# Variants of a minibinder against a metal-sensitive transcriptional regulator

The target is a metal-sensitive transcriptional regulator from Bacillota.

Target sequence: MANYDKDSVQRRLRRIEGQIKGIQRMIEEERGCNDILIQISAVRSAVNRVGGIVLENHLNHCMMKCKNEGNEQEKTIDELIETMIGFLK

Starting binder sequence: MSELELAMERAAQHFNVLQQFVKLLKASPLKKVYRRTKKVFNKVVDLIDEVYEEFPEDKDEIDEYFKDPEKKLKEYKKLLEEFEKKH

The predicted pose of the binder on its target:
């Protein structure tokens, strides 16, 4: 199981904050739209990487709680599926 | 970050989610989980193919980047086929 490293996630978030500040500066400087969109895409990729770490921890936690089978657990599985799919949107 | 690296990381994100769907399918071998897992599997394959198509001159770099994911994808394909035969 991959460990949830809070310090690593916080470091990634601080880098994302810097990237966002850079985008704000590019807009103020009236940089080209292509350049800005590339940086927006880079931020999206970085945020999605953090989300993946959090999602893996969430799934592991839910599976440890979900021991039983049958239809009563179908709602929990449906919610997990929706969360994982929604993360990809 | 280059456009190639962004495209490869987009595919990698979907692959990471696919790994979670496979974990879920193994823990809860339900048809609804299988259908979603297969859908995400197919999306990952499509995204990797798109990287090769968009960056044909970078084949060696793309091969190295996806070397381990491609091994896992072969394993996951077998798992999905086994599930389909039994269910």
């Amino acid at each position: 199981m991959a460990n949830y490293d809070k310090d690593s996630v916080q470091r990634r978030l601080r880098r994302i904050e810097g990237q966002i500040k850079g985008i704000q500066r590019m807009i103020e400087e009236e940089r080209g739209c292509n350049d800005i969109l590339i940086q927006i895409s880079a931020v999206r990729s970085a945020v999605n990487r953090v989300g993946g770490i959090v999602l893996e921890n969430h799934l592991n936690h839910c599976m440890m709680k979900c021991k039983n089978e049958g239809n009563e657990q179908e709602k929990t599985i449906d919610e997990l599926i929706e969360t994982m799919i929604g993360f990809l949107k | 970050m280059s456009e190639l690296e962004l495209a490869m990381e987009r595919a990698a994100q979907h692959f990471n989610v696919l790994q979670q769907f496979v974990k879920l399918l193994k823990a809860s071998p339900l048809k609804k989980v299988y259908r979603r897992t297969k859908k995400v599997f197919n999306k990952v394959v499509d995204l990797i193919d798109e990287v090769y198509e968009e960056f044909p001159e970078d084949k060696d770099e793309i091969d190295e980047y996806f070397k381990d994911p491609e091994k896992k994808l072969k394993e996951y394909k077998k798992l999905l086929e086994e599930f389909e035969k039994k269910h």

All structures and binding effects described here are computed predictions, not measurements.

## E3W

The E3W variant is predicted to engage the target more strongly than the starting design does. In binder helix 1, E3 has no stable partner, whereas tryptophan hydrogen-bonds to target N34 and rests against L37 and I38. Covering this nonpolar patch probably outweighs the loss of the salt bridge between binder K23 and target E56. E3W is carried forward.

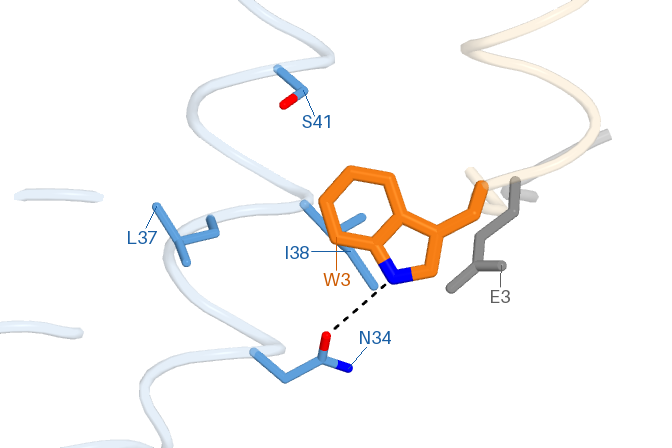
E3W beside target N34, L37, I38 and S41, with the old side chain gray, the new one orange and target residues blue. In every panel, a dashed line is a polar contact in that particular model; some don't hold up in repeat predictions, and the text doesn't count them.

## H14I+F21W

With H14I+F21W, the modelled hold on the target is far looser than that of the best design so far. Beforehand, binder H14 contacts target L88, and binder F21 contacts target M84 and I85. The variant cannot be placed reliably, so its contacts offer no explanation and neither helix 1 mutation can be singled out. Both are dropped.

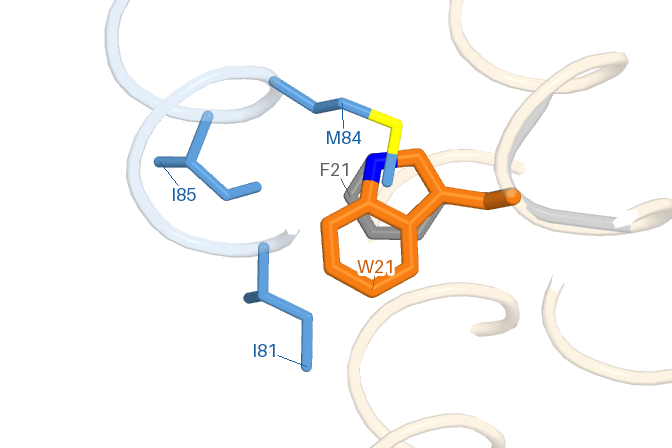
F21W, superimposed on the earlier design's pose, with target I81, M84 and I85.

## M1P+S28F

Against the best design so far, M1P+S28F is computed to bind more strongly. At the binder's N terminus, proline contacts target I38 where methionine met A42. Binder loop residue S28 only grazes target Q73 and I77, while phenylalanine lies against both and reaches C66. The ring plausibly buries more surface, although its contribution is not isolated. Both mutations are kept.

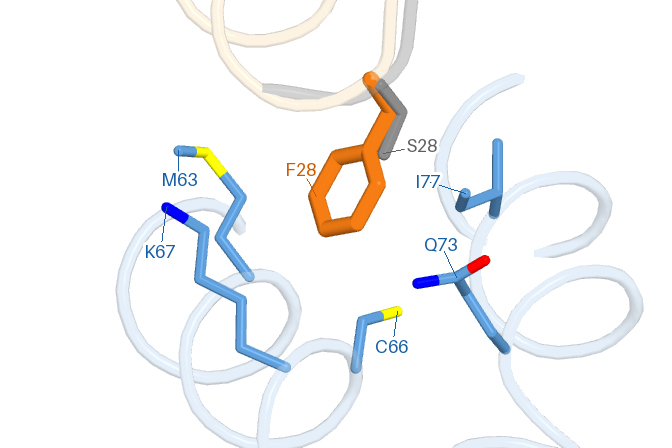
S28F with target M63, C66, K67, Q73 and I77.

## W3R+V17I

If W3R+V17I is introduced, the prediction is a large impairment of binding. Arginine loses the tryptophan's contacts with target N34, L37 and I38, consistent with a charged group suiting that patch poorly. Farther along helix 1, isoleucine keeps the valine's contacts with target F87 and L88 but not L55. Either loss may matter, and neither mutation is retained.

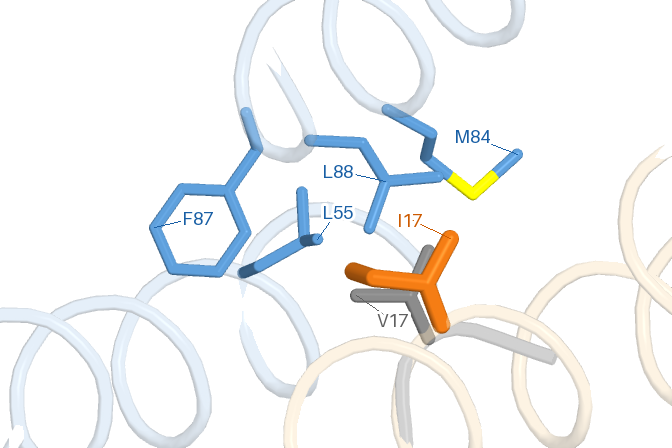
V17I with target L55, M84, F87 and L88.

## E9A

Built from the best design so far, the E9A variant is expected to bind about equally well. Alanine removes the hydrogen bond from binder helix 1 to target S45 and scarcely reaches that residue. The bond therefore seems to add little, perhaps because water can satisfy the same groups. The binder keeps E9.

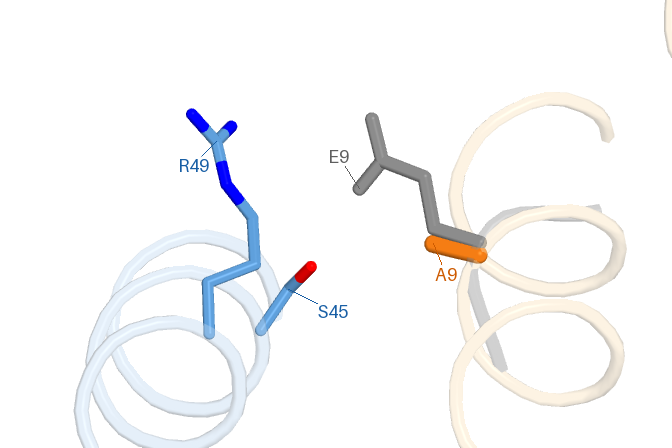
E9A with target S45 and R49.

## W3I+H14W

Once W3I+H14W is introduced, the predicted interaction weakens greatly. Isoleucine makes no lasting contact with target N34, L37 or I38, suggesting that hydrophobicity alone cannot replace the indole's reach and hydrogen bond. Binder W14 meets target L88 as histidine did, but binder V40 loses that residue. The pair is discarded.

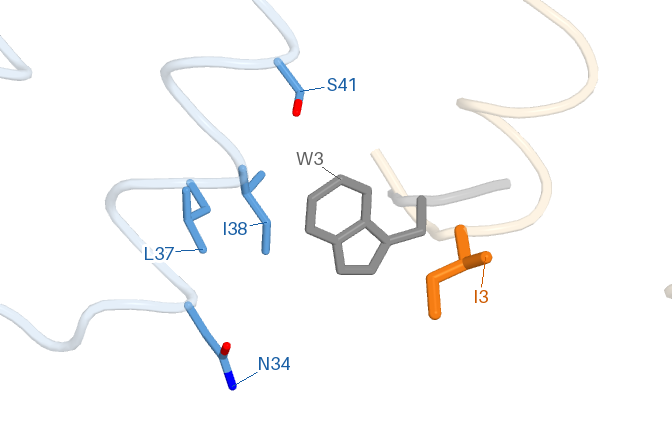
W3I with target N34, L37, I38 and S41.

## W3L+Q13N

The W3L+Q13N variant is predicted to engage the target less strongly than the best design so far. Leucine also fails to keep the tryptophan's contacts. In binder helix 1, Q13 hydrogen-bonds to target N48, whereas the shorter asparagine touches target F87 instead. Both side chains may lack the necessary reach, and neither is kept.

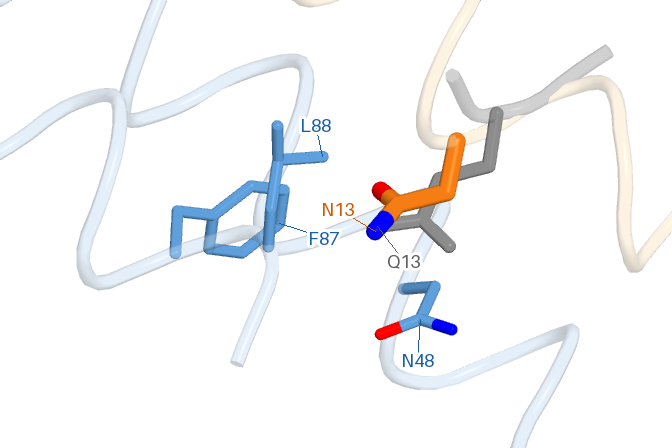
Q13N with target N48, F87 and L88.

## K23R+K32L

With K23R+K32L, the modelled hold is essentially neither tighter nor looser. Binder R23 preserves the hydrogen bond to target N60 and contact with L59, but loses M63. In helix 2, binder L32 trades salt bridges with target E74 and D78 for nonpolar contact with I81. Gains and losses may cancel, and the pair is not adopted.

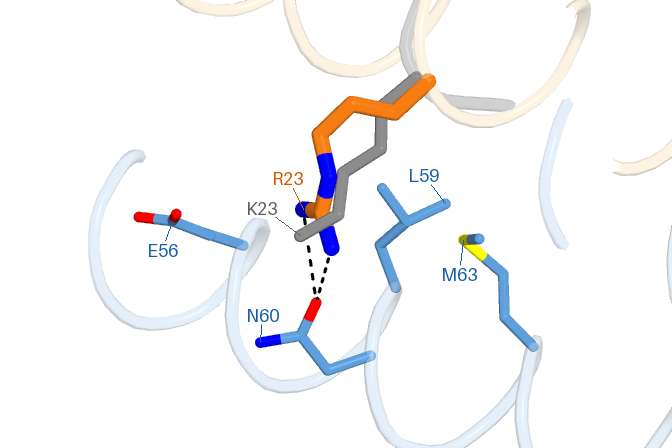
K23R with target E56, L59, N60 and M63.

## L6F+L24S

Against the best design so far, L6F+L24S is computed to bind far more weakly. In helix 1, binder F6 retains target S41 but loses A42. Binder L24 sits against target L80, which the small, polar serine only brushes. Lost hydrophobic packing and a poorly fitting ring could both contribute. Both leucines stay.

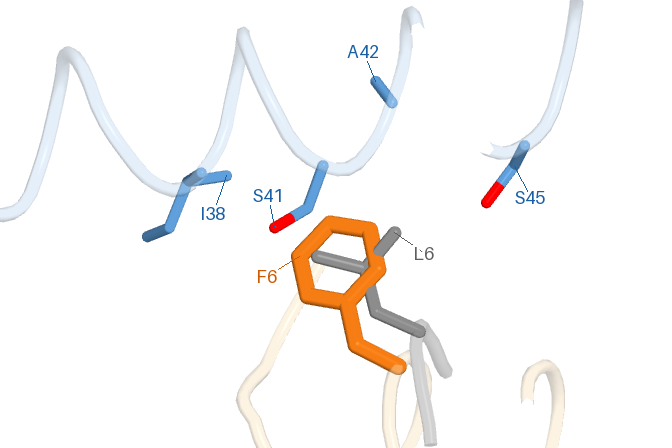
L6F with target I38, S41, A42 and S45.

## Q20M+R36N

If Q20M+R36N is introduced, the prediction is improved binding. In helix 1, binder Q20 contacts target E56, while methionine also reaches L55 and L59, whose nonpolar side chains should suit its flexible thioether. In helix 2, binder N36 keeps the arginine's contact with target I81 but gives up I85. Binder F21, L24 and L30 also gain nonpolar contacts. The mutations are not tested apart here, and both are carried forward.

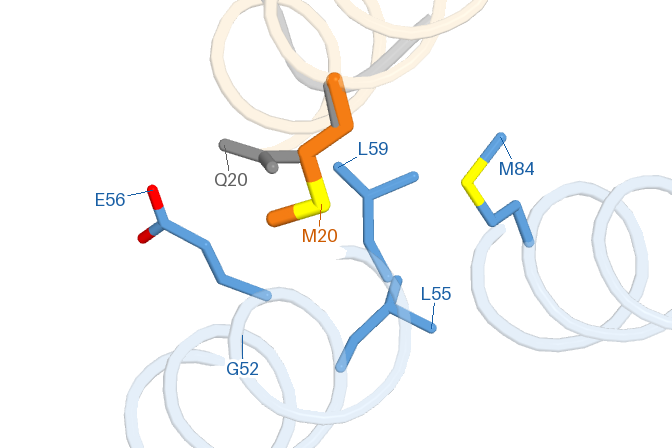
Q20M with target G52, L55, E56, L59 and M84.

## A27R

Built from the best design so far, the A27R variant is expected to be neither appreciably stronger nor weaker. At the end of helix 1, alanine skims target M63 and K67, whereas arginine settles against M63. Binder F28 loses that same partner, so one contact may simply replace another. A27R is not kept.

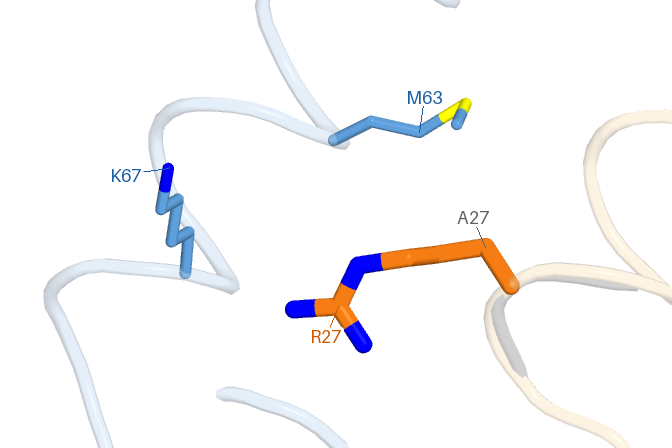
A27R with target M63 and K67.

## N16R+K23R

Once N16R+K23R is introduced, the predicted interaction persists nearly unaltered. Binder N16 hardly reaches target G52, and arginine here brings positive charge near target R49. Binder R23 keeps the bond to target N60 and exchanges contact with M63 for a salt bridge to E56. Repulsion may offset attraction, and neither mutation is retained.

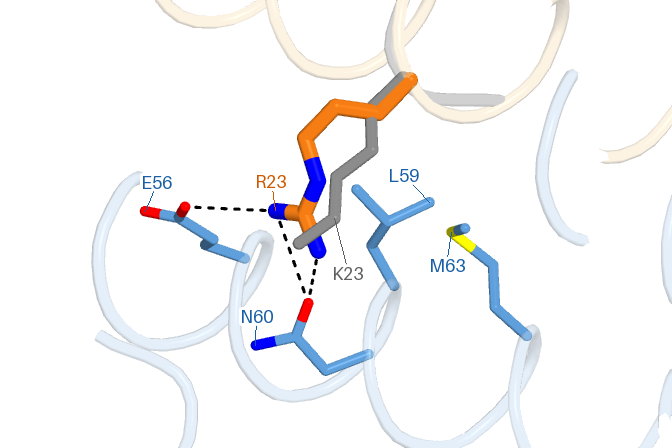
K23R with target E56, L59, N60 and M63.

## M20V+K32Q

The M20V+K32Q variant is predicted to engage the target far less strongly than the best design so far. The short, branched valine contacts target L59 and M84 but loses L55 and E56. Glutamine replaces the lysine's salt bridges with a hydrogen bond to target D78. Distant binder W3 also loses its contacts, hinting at a shift of helix 1. Both mutations are dropped.

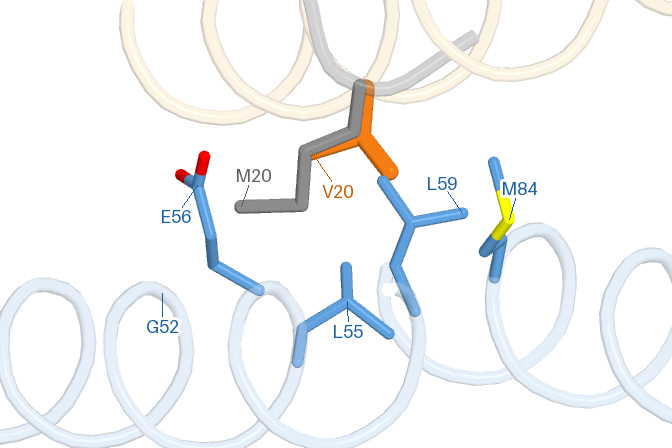
M20V with target G52, L55, E56, L59 and M84.

## W3A+M20Q

With W3A+M20Q, the modelled hold is far looser. Alanine abandons target N34, L37 and I38, while restoring glutamine at binder position 20 keeps target E56 and L59 but loses L55. Reduced nonpolar burial at both sites is a likely cause. The binder keeps W3 and M20.

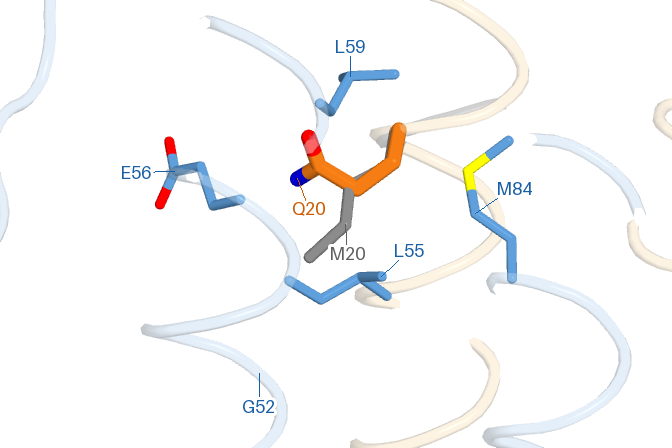
M20Q with target G52, L55, E56, L59 and M84.

## E9T+M20H

Against the best design so far, E9T+M20H is computed to bind more weakly. Threonine loses the glutamate's hydrogen bond to target S45 and salt bridge to R49. Histidine still meets target L55, E56 and L59, but binder L24 and F28 lose contacts nearby. Since E9A is neutral in an earlier background, the rigid, more polar histidine is the likelier cause. Neither is kept.

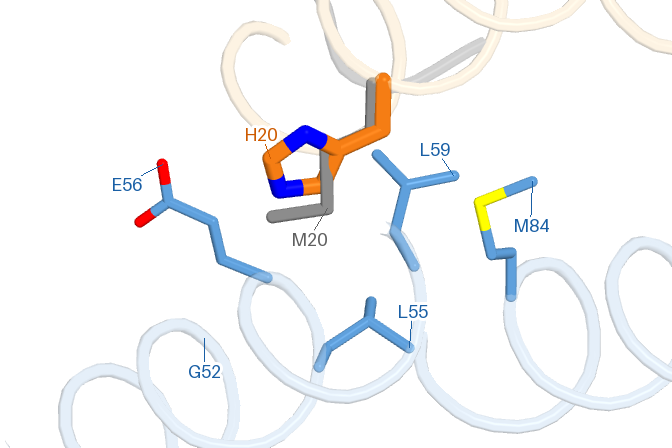
M20H with target G52, L55, E56, L59 and M84.

## K32E

If K32E is introduced, the prediction is little change in binding. The charge reversal removes the salt bridges from binder helix 2 to target E74 and D78, leaving contact with I81. Those bridges appear dispensable, possibly because their attraction barely repays the cost of shedding water. The binder keeps K32.

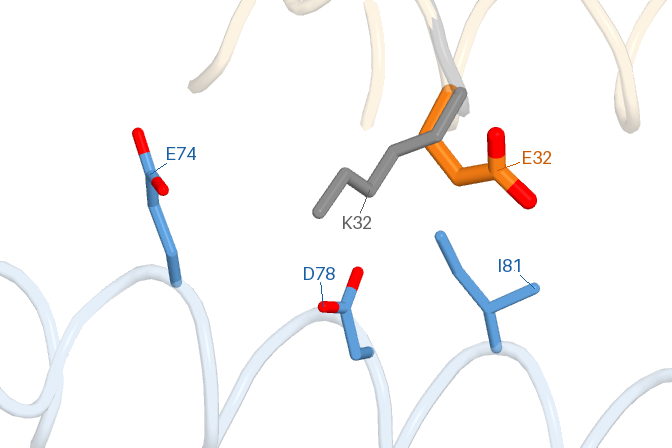
K32E with target E74, D78 and I81.

## F21R+N36K

Built from the best design so far, the F21R+N36K variant is expected to be a much weaker binder. Binder F21 covers target I81, M84 and I85, of which arginine retains only M84. Binder K36 adds target I85 to the existing I81 contact. Placing charge where the ring met a hydrophobic patch probably dominates, though this is not isolated. Both are discarded.

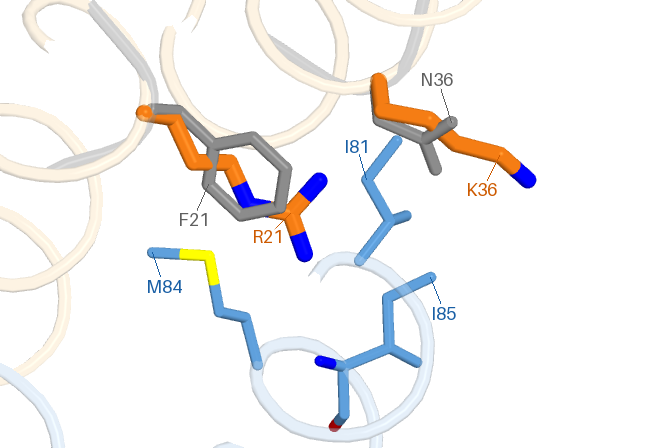
F21R+N36K with target I81, M84 and I85.

## L6Y+V40I

Once L6Y+V40I is introduced, the predicted interaction weakens. Tyrosine leaves the leucine's site at target I38, S41 and A42 and hydrogen-bonds to R44. In helix 2, isoleucine only grazes target L88, against which valine rests. The larger side chains may fit less well, and neither is adopted.

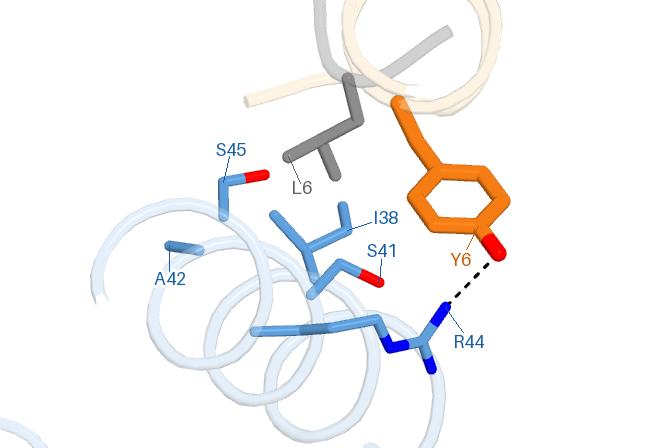
L6Y with target I38, S41, A42, R44 and S45.

## Final design: M1P+E3W+Q20M+S28F+R36N

The best design overall is predicted to bind far better than the starting design, and its interface is modelled with confidence.

Final binder sequence: PSWLELAMERAAQHFNVLQMFVKLLKAFPLKKVYRNTKKVFNKVVDLIDEVYEEFPEDKDEIDEYFKDPEKKLKEYKKLLEEFEKKH

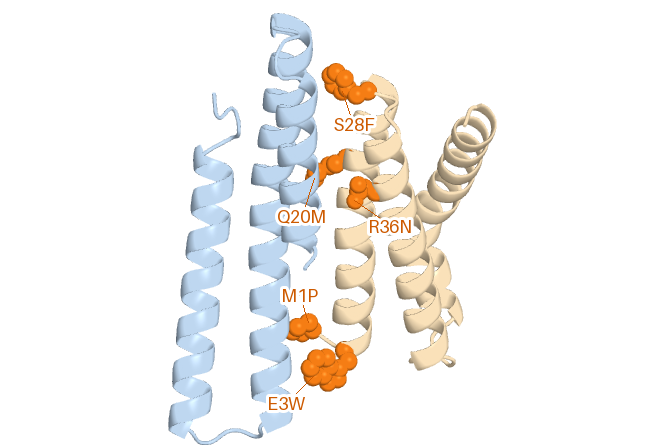
The final complex, with the target pale blue, the binder pale orange and side chains that differ from the start as orange spheres.

## What the predictions favor

The predictions favor nonpolar coverage of the target's helices by binder helix 1 and the following loop. The clearest preference is tryptophan at binder position 3, which covers target L37 and I38 while hydrogen-bonding to N34.

Paired mutations give less direct support for a flexible, nonpolar binder M20 against target L55 and L59, an aromatic binder F21 against target I81, M84 and I85, and an aromatic binder F28 against target C66 and I77. They also favor keeping the binder's aliphatic L6, V17, L24 and V40, along with H14 and the hydrogen-bonding Q13. Binder positions 9, 16, 23, 27 and 32 appear more tolerant, and salt bridges there bring little evident benefit.

The predictions argue against charged, small or aliphatic replacements for binder W3, polar or short branched residues at position 20, and serine at 24. They likewise disfavor variants carrying arginine or tryptophan at binder position 21, or a bulky ring at 6.